# A nanobody against a DUF4974 domain from Emticicia

The surface this nanobody covered was a helix, a neighbouring strand and the adjoining loops of a DUF4974 domain-containing protein from Emticicia. The helix offered mostly side chains, while the strand also offered backbone groups for hydrogen bonding. All structures and binding effects described here came from calculation rather than experiment.

Target sequence: MSTHFNRNEEVLHALQKYKVAYTNIAVSEGQKDLTITLEKEADPSNLRQFISYLSALNLHFKSSFQSQTGLLNIIVY

Starting nanobody: EVQLQASGGGLVQAGGSLRLSCAASGRTSSIIITAWFRQAPGKEREFVTAILRYLDDTSYTDSVKGRFTISRDNAKNTVYLEMNSLKPEDTAVYYCATSEVFNKKESDEGPEYKYWGQGTQVTVSS

Numbering runs sequentially along each chain, not by an antibody scheme. At the start, the nanobody's CDR2 lay against the helix, CDR3 paired with the strand, and CDR1 reached the strand and the loop beyond it. A script made changes to the template, meaning the best nanobody so far, and each design was compared with that template. Changes were carried forward only where stated.

## Design 1

Ser30→Gly in CDR1, with Leu52→Ser and Leu55→Met in CDR2, gave a much poorer predicted binder. Ser30 had rested on target Gln31, Leu52 had grazed target Tyr22, and Leu55 had packed against the target's Leu12, Gln16 and Tyr22. The variant could not be placed reliably, so new contacts were unknown. Disturbing two leucines near one hydrophobic patch may have been costly.

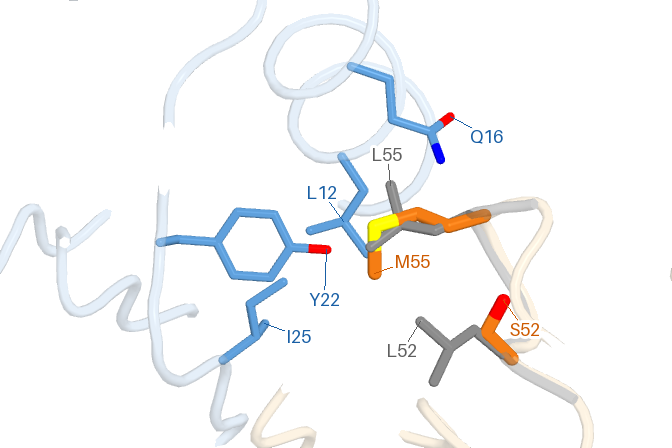
Leu55→Met and Leu52→Ser near target Leu12, Gln16 and Tyr22, with old side chains gray, new ones orange and target residues blue. Dashes in these pictures mark polar contacts in a single prediction; the discussion ignores those that don't recur across predictions.

## Design 2

With Ser29→Ile and Ser30→Asn in CDR1 and Tyr54→Phe in CDR2, predicted binding was weaker. Both serines had contacted target Gln31, Ser29 through a hydrogen bond, and Tyr54 had covered Asn8, Glu9 and Leu12 on the target helix. Two changes swapped hydroxyl-bearing side chains for nonpolar ones, but no dependable model showed which change mattered.

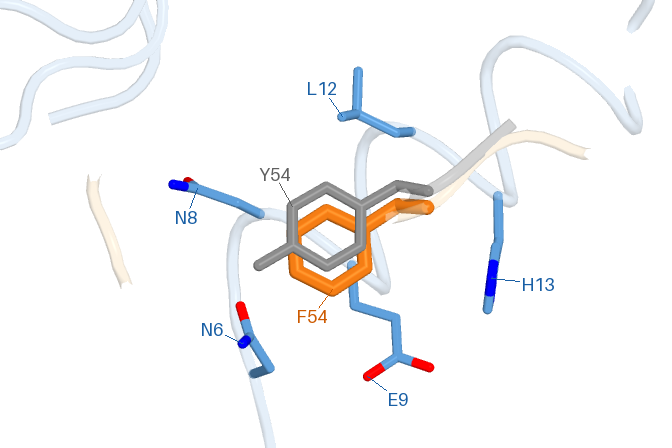
Tyr54→Phe beside target Asn8, Glu9 and Leu12.

## Design 3

Arg27→Pro and Ser30→Tyr in CDR1, plus Val101→Ile in CDR3, were predicted to impair binding. Arg27 had brushed the target's Gly30 and Gln31, Ser30 had lain against that glutamine, and Val101 against target Ala26. Proline restricts a loop and the other replacements add bulk, but the uncertain binding geometry left the cause open.

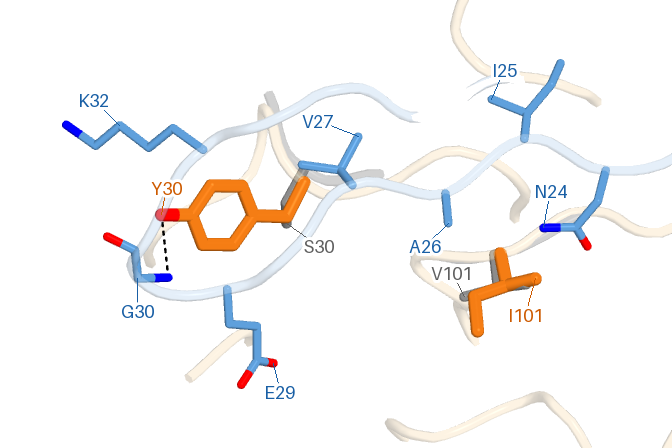
Val101→Ile and Ser30→Tyr near target Ala26, Val27 and Gly30.

## Design 4

Leu52→His, alone in CDR2, made the modelled interface deteriorate sharply. The leucine had made only glancing contact with target Tyr22, and the variant found no convincing position, so contacts did not explain the size of the loss. Perhaps a nonpolar side chain here supported the binding loops, which would also fit the serine in design 1.

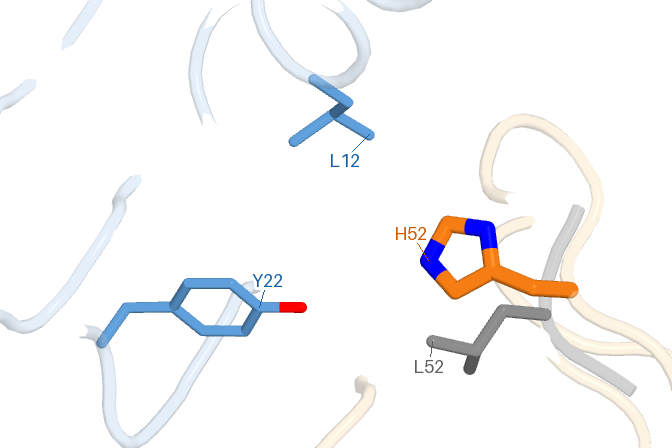
Leu52→His near target Leu12 and Tyr22.

## Design 5

The CDR3 change Lys104→Met was far inferior by the score. Lys104 had packed on the target's Tyr22 and Thr23 and formed a main-chain hydrogen bond with the latter. No trustworthy arrangement emerged for methionine. Since it keeps the backbone groups and much of the length, the missing positive charge was a plausible cause.

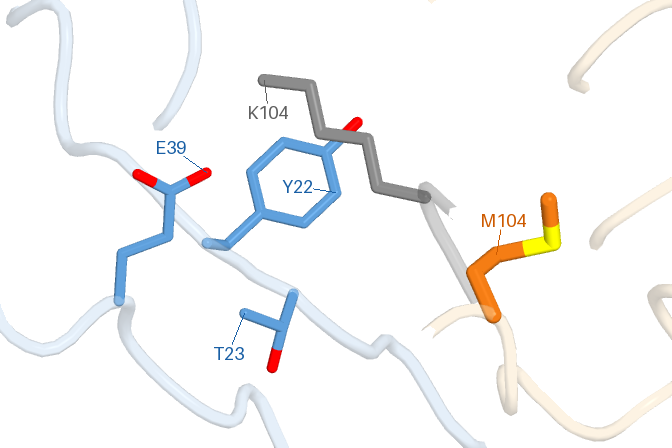
Lys104→Met, overlaid on the template's pose, near target Tyr22, Thr23 and Glu39.

## Design 6

Combining Tyr54→Asn in CDR2 with Phe102→Thr in CDR3 left predicted binding much weaker. Tyr54 had covered the target helix, while Phe102 had packed on target Tyr22 and paired its backbone with target Ile25. The variant's placement was unresolved. Small polar residues probably could not replace the broad surfaces of these rings, though either change might have sufficed.

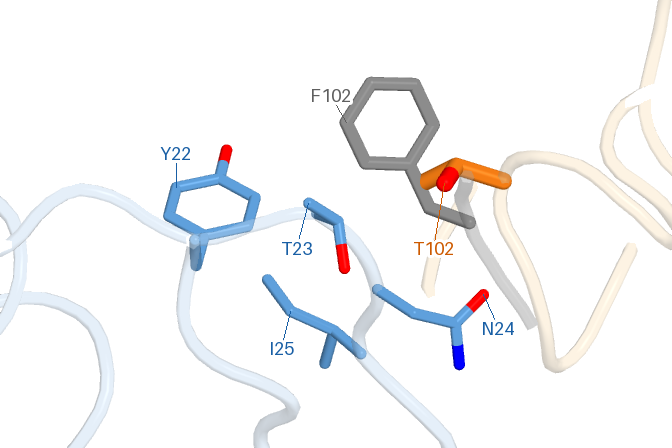
Phe102→Thr, superimposed on the template's pose, beside target Tyr22 and Ile25.

## Design 7

Phe102→Val by itself produced a far poorer predicted binder, with no clear binding mode. Valine is hydrophobic and suits strands, and in principle could have kept CDR3's backbone bond to target Ile25. The loss therefore suggested that the ring's reach and flat face against target Tyr22 mattered more than hydrophobicity alone.

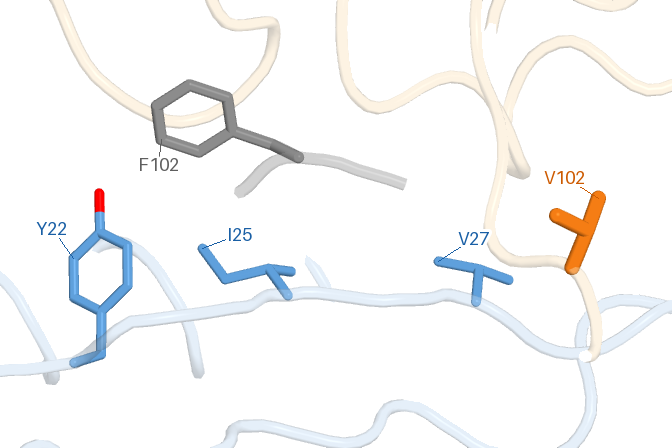
Phe102→Val, laid onto the template's pose, with target Tyr22, Ile25 and Val27.

## Design 8

Ser29→Leu in CDR1 and Asp56→Glu in CDR2 were predicted to impair binding severely. Ser29 had hydrogen-bonded to target Gln31, and Asp56 had both packed against and hydrogen-bonded to target Gln16. Leucine lacks a hydroxyl, and glutamate carries its charge farther out. Either could have upset these polar contacts, but the model was too uncertain to tell.

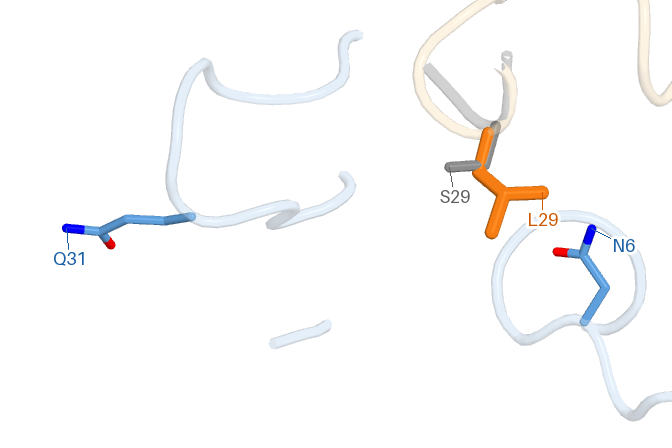
Ser29→Leu with target Asn6 and Gln31.

## Design 9

After the single CDR2 change Tyr54→Asp, the modelled interface deteriorated badly. The ring had lain across target Asn8, Glu9 and Leu12, and the variant had no credible fit. Aspartate presumably gave up that packing while bringing a negative charge close to the target's glutamate.

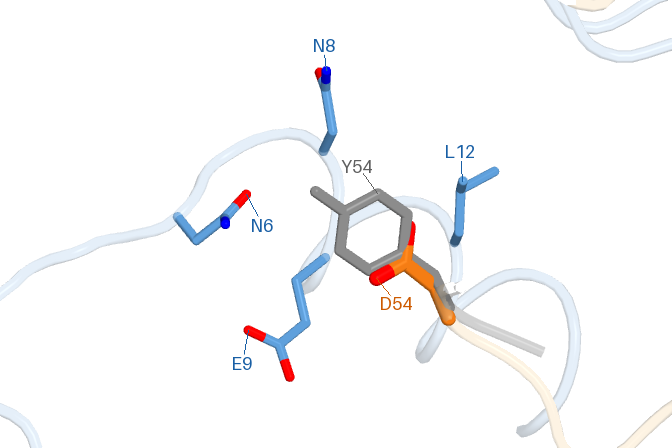
Tyr54→Asp, overlaid on the template's pose, near target Asn8, Glu9 and Leu12.

## Design 10

Leu55→Ile in CDR2 together with Phe102→Tyr in CDR3 gave a better predicted binder, which became the template. Ile55 kept leucine's packing on target Tyr22 but not on target Leu12 or Gln16. Tyr102 preserved the packing on Tyr22 and the main-chain bond to target Ile25, adding a backbone-mediated hydrogen bond with target Asn24. Keeping a ring fitted the earlier results, though neither change could be credited separately.

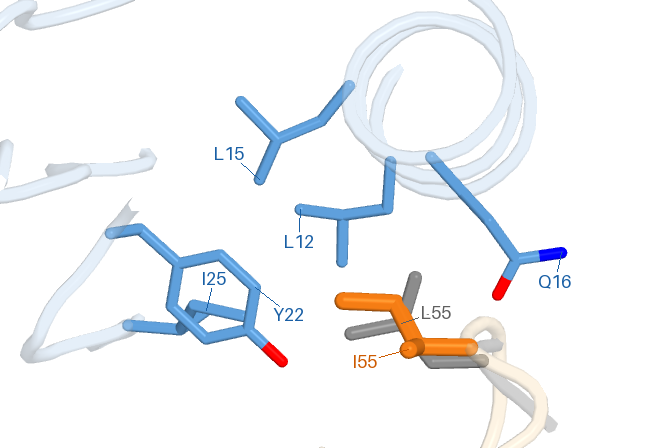
Leu55→Ile among target Leu12, Gln16 and Tyr22.

## Design 11

Ile32→Pro in CDR1 and Tyr54→Val in CDR2 made predicted binding far weaker. Ile32 had packed on the target strand at Ile25 and Val27. In this template, Tyr54 had hydrogen-bonded to target Asn6 and covered target Glu9 and Leu12. Both changes probably reduced packing, and proline may have distorted CDR1, but no reliable complex was obtained.

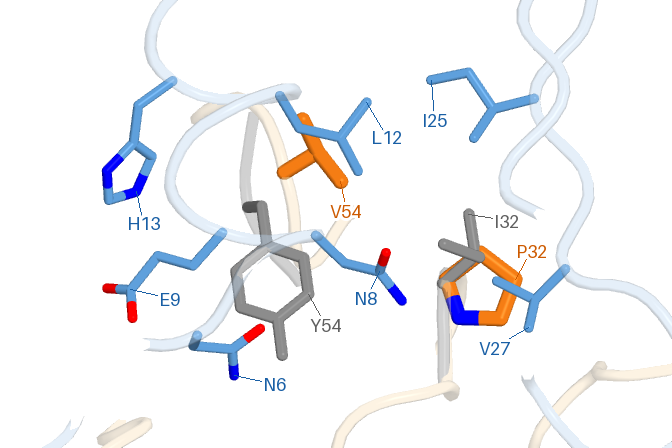
Tyr54→Val and Ile32→Pro, superimposed on the template's pose, near target Glu9, Leu12, Ile25 and Val27.

## Design 12

A design carrying Ile55→Met in CDR2 with Val101→Glu and Lys104→Leu in CDR3 was greatly inferior by the score. Ile55 had met target Tyr22, Val101 target Ala26, and Lys104 target Tyr22 and Thr23. Where the variant would sit was unclear. Losing the lysine's charge echoed design 5, although the other changes could have contributed.

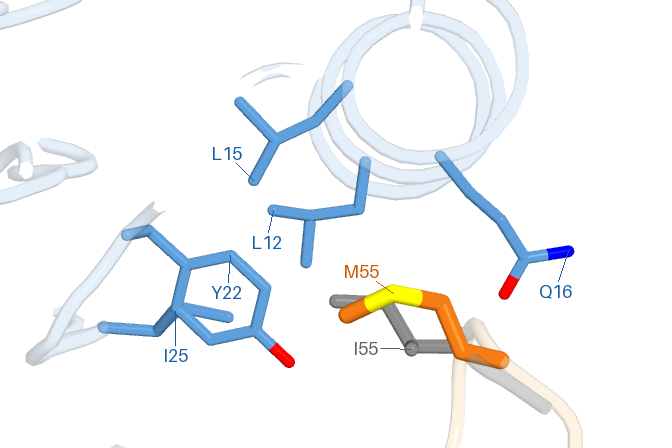
Ile55→Met, laid onto the template's pose, near target Leu12, Gln16 and Tyr22.

## Design 13

Ser29→Thr and Ser30→Gly in CDR1, with Tyr102→Ile in CDR3, were predicted to impair binding heavily. The serines had contacted target Gln31, and Tyr102 had engaged the target's Tyr22, Asn24 and Ile25. The variant's contacts could not be established. Removing the ring was the likeliest cause, given design 7, but was not isolated here.

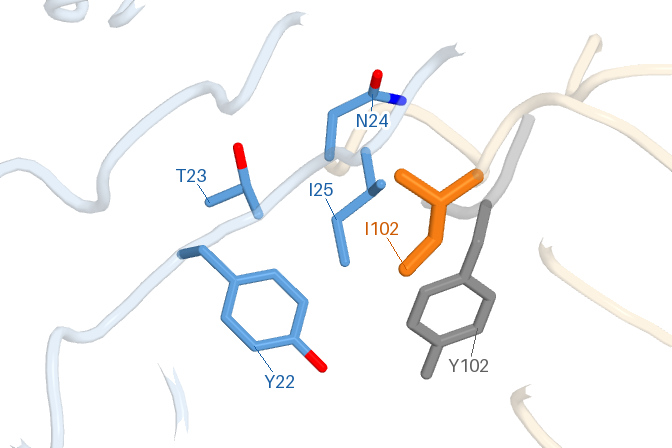
Tyr102→Ile, overlaid on the template's pose, beside target Tyr22, Asn24 and Ile25.

## Design 14

With Glu100→Ser in CDR3, the modelled interface improved, and this design became the template. Serine kept glutamate's main-chain bond to target Val27, while the nanobody's Ser29 lost its hydrogen bond to target Gln31. The contacts thus did not explain the gain. Removing a long, acidic side chain near target Glu29 may have relieved repulsion.

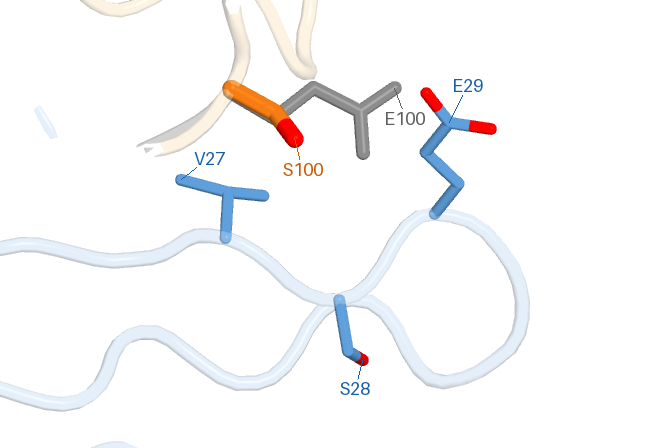
Glu100→Ser beside target Val27, Ser28 and Glu29.

## Design 15

Val101→Arg and Asn103→Ser, both in CDR3, left predicted binding essentially unchanged, and the template stayed. The old residues had only skimmed the target strand in this template. Arg101 packed on target Ala26 and Ser103 hydrogen-bonded to target Asn24, but the nanobody's Tyr54 lost a backbone hydrogen bond with target His13. These gains and losses may have cancelled.

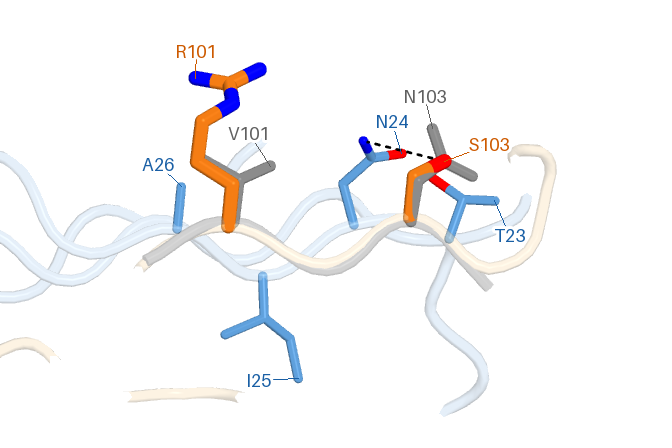
Val101→Arg and Asn103→Ser along target Thr23, Asn24, Ile25 and Ala26.

## Design 16

Ser100→Ala in CDR3 was about level by the score and was not kept. The backbone bond to target Val27 persisted, and the nanobody's Ser29 and Ser30 regained contact with target Gln31 without evident benefit. Serine's hydroxyl therefore seemed dispensable, consistent with a small, uncharged residue being enough.

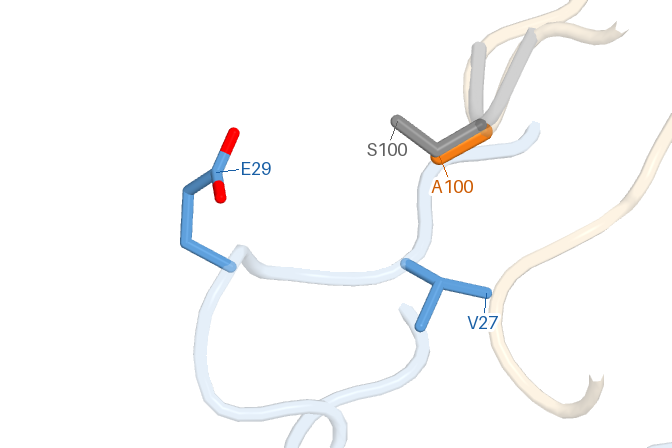
Ser100→Ala near target Val27 and Glu29.

## Design 17

Arg27→Lys in CDR1, Asp56→Asn in CDR2 and Ser100→Gly in CDR3 yielded a poorer predicted binder. Arg27 had lacked a stable contact, and lysine just grazed target Glu29. Asn56 kept the backbone hydrogen bond with target Gln16 but lost aspartate's other bonding and packing there. Gly100 still paired with target Val27. The reduced contact with Gln16, or glycine's flexibility, could have been responsible.

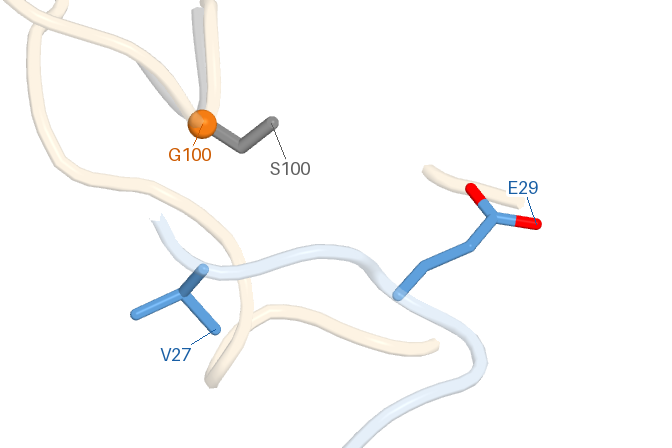
Ser100→Gly near target Val27 and Glu29.

## Design 18

Asn103→Phe, Glu109→Leu and Glu112→Ala, all in CDR3, made predicted binding stronger, and the design became the template. Phe103 packed on target Asn24, which asparagine had scarcely reached. Positions 109 and 112 made no lasting target contact before or after.

Elsewhere, the nanobody's Arg27 gained a salt bridge to target Glu29. Tyr54 traded hydrogen bonds with target Asn6 and His13 for one with target Asn8, and Ile55 shifted from target Tyr22 to His13. The added ring or the reduced negative charge may have helped, but their effects were not separated.

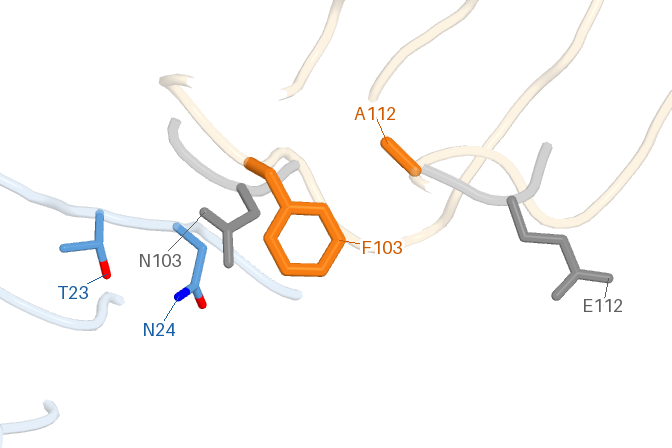
Asn103→Phe and Glu112→Ala, with target Thr23 and Asn24.

## The final design

Design 18 was the best overall, a far better predicted binder than the start, with a confidently modelled interface. It carried Leu55→Ile, Glu100→Ser, Phe102→Tyr, Asn103→Phe, Glu109→Leu and Glu112→Ala.

Final nanobody: EVQLQASGGGLVQAGGSLRLSCAASGRTSSIIITAWFRQAPGKEREFVTAILRYIDDTSYTDSVKGRFTISRDNAKNTVYLEMNSLKPEDTAVYYCATSSVYFKKESDLGPAYKYWGQGTQVTVSS

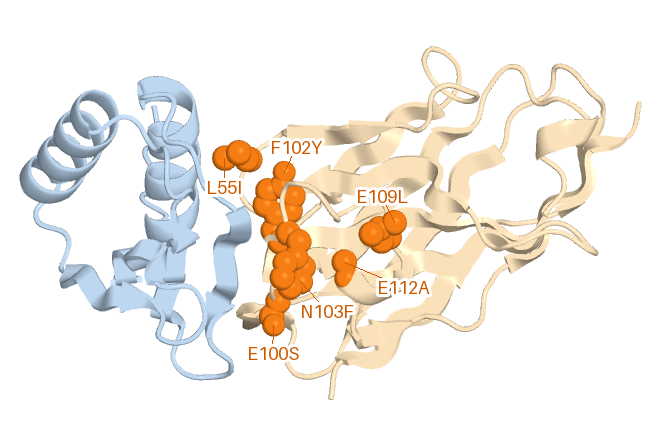
The final complex, with the target pale blue, the nanobody pale orange and side chains that differ from the start as orange spheres.

## What this target wants from a binder

The predictions favored a CDR3 that paired its backbone at positions 100, 102 and 104 with the target's Val27, Ile25 and Thr23. They preferred small, uncharged serine or alanine at 100, with an aromatic ring at 102 and lysine at 104, both against target Tyr22. Val101 covered target Ala26 but appeared replaceable, and phenylalanine at 103, on target Asn24, was part of a favorable combination.

On the target helix, the models favored tyrosine at binder position 54 and a branched aliphatic residue at 55, with Leu52 retained nearby. In CDR1, Ile32 covered target Ile25 and Val27 and Arg27 paired with target Glu29, though neither was tested alone. Contacts with target Gln31 seemed optional.

The clearest things to avoid, by these predictions, were acidic residues at binder positions 54 and 100, histidine at 52, and losing either the ring at 102 or the lysine at 104.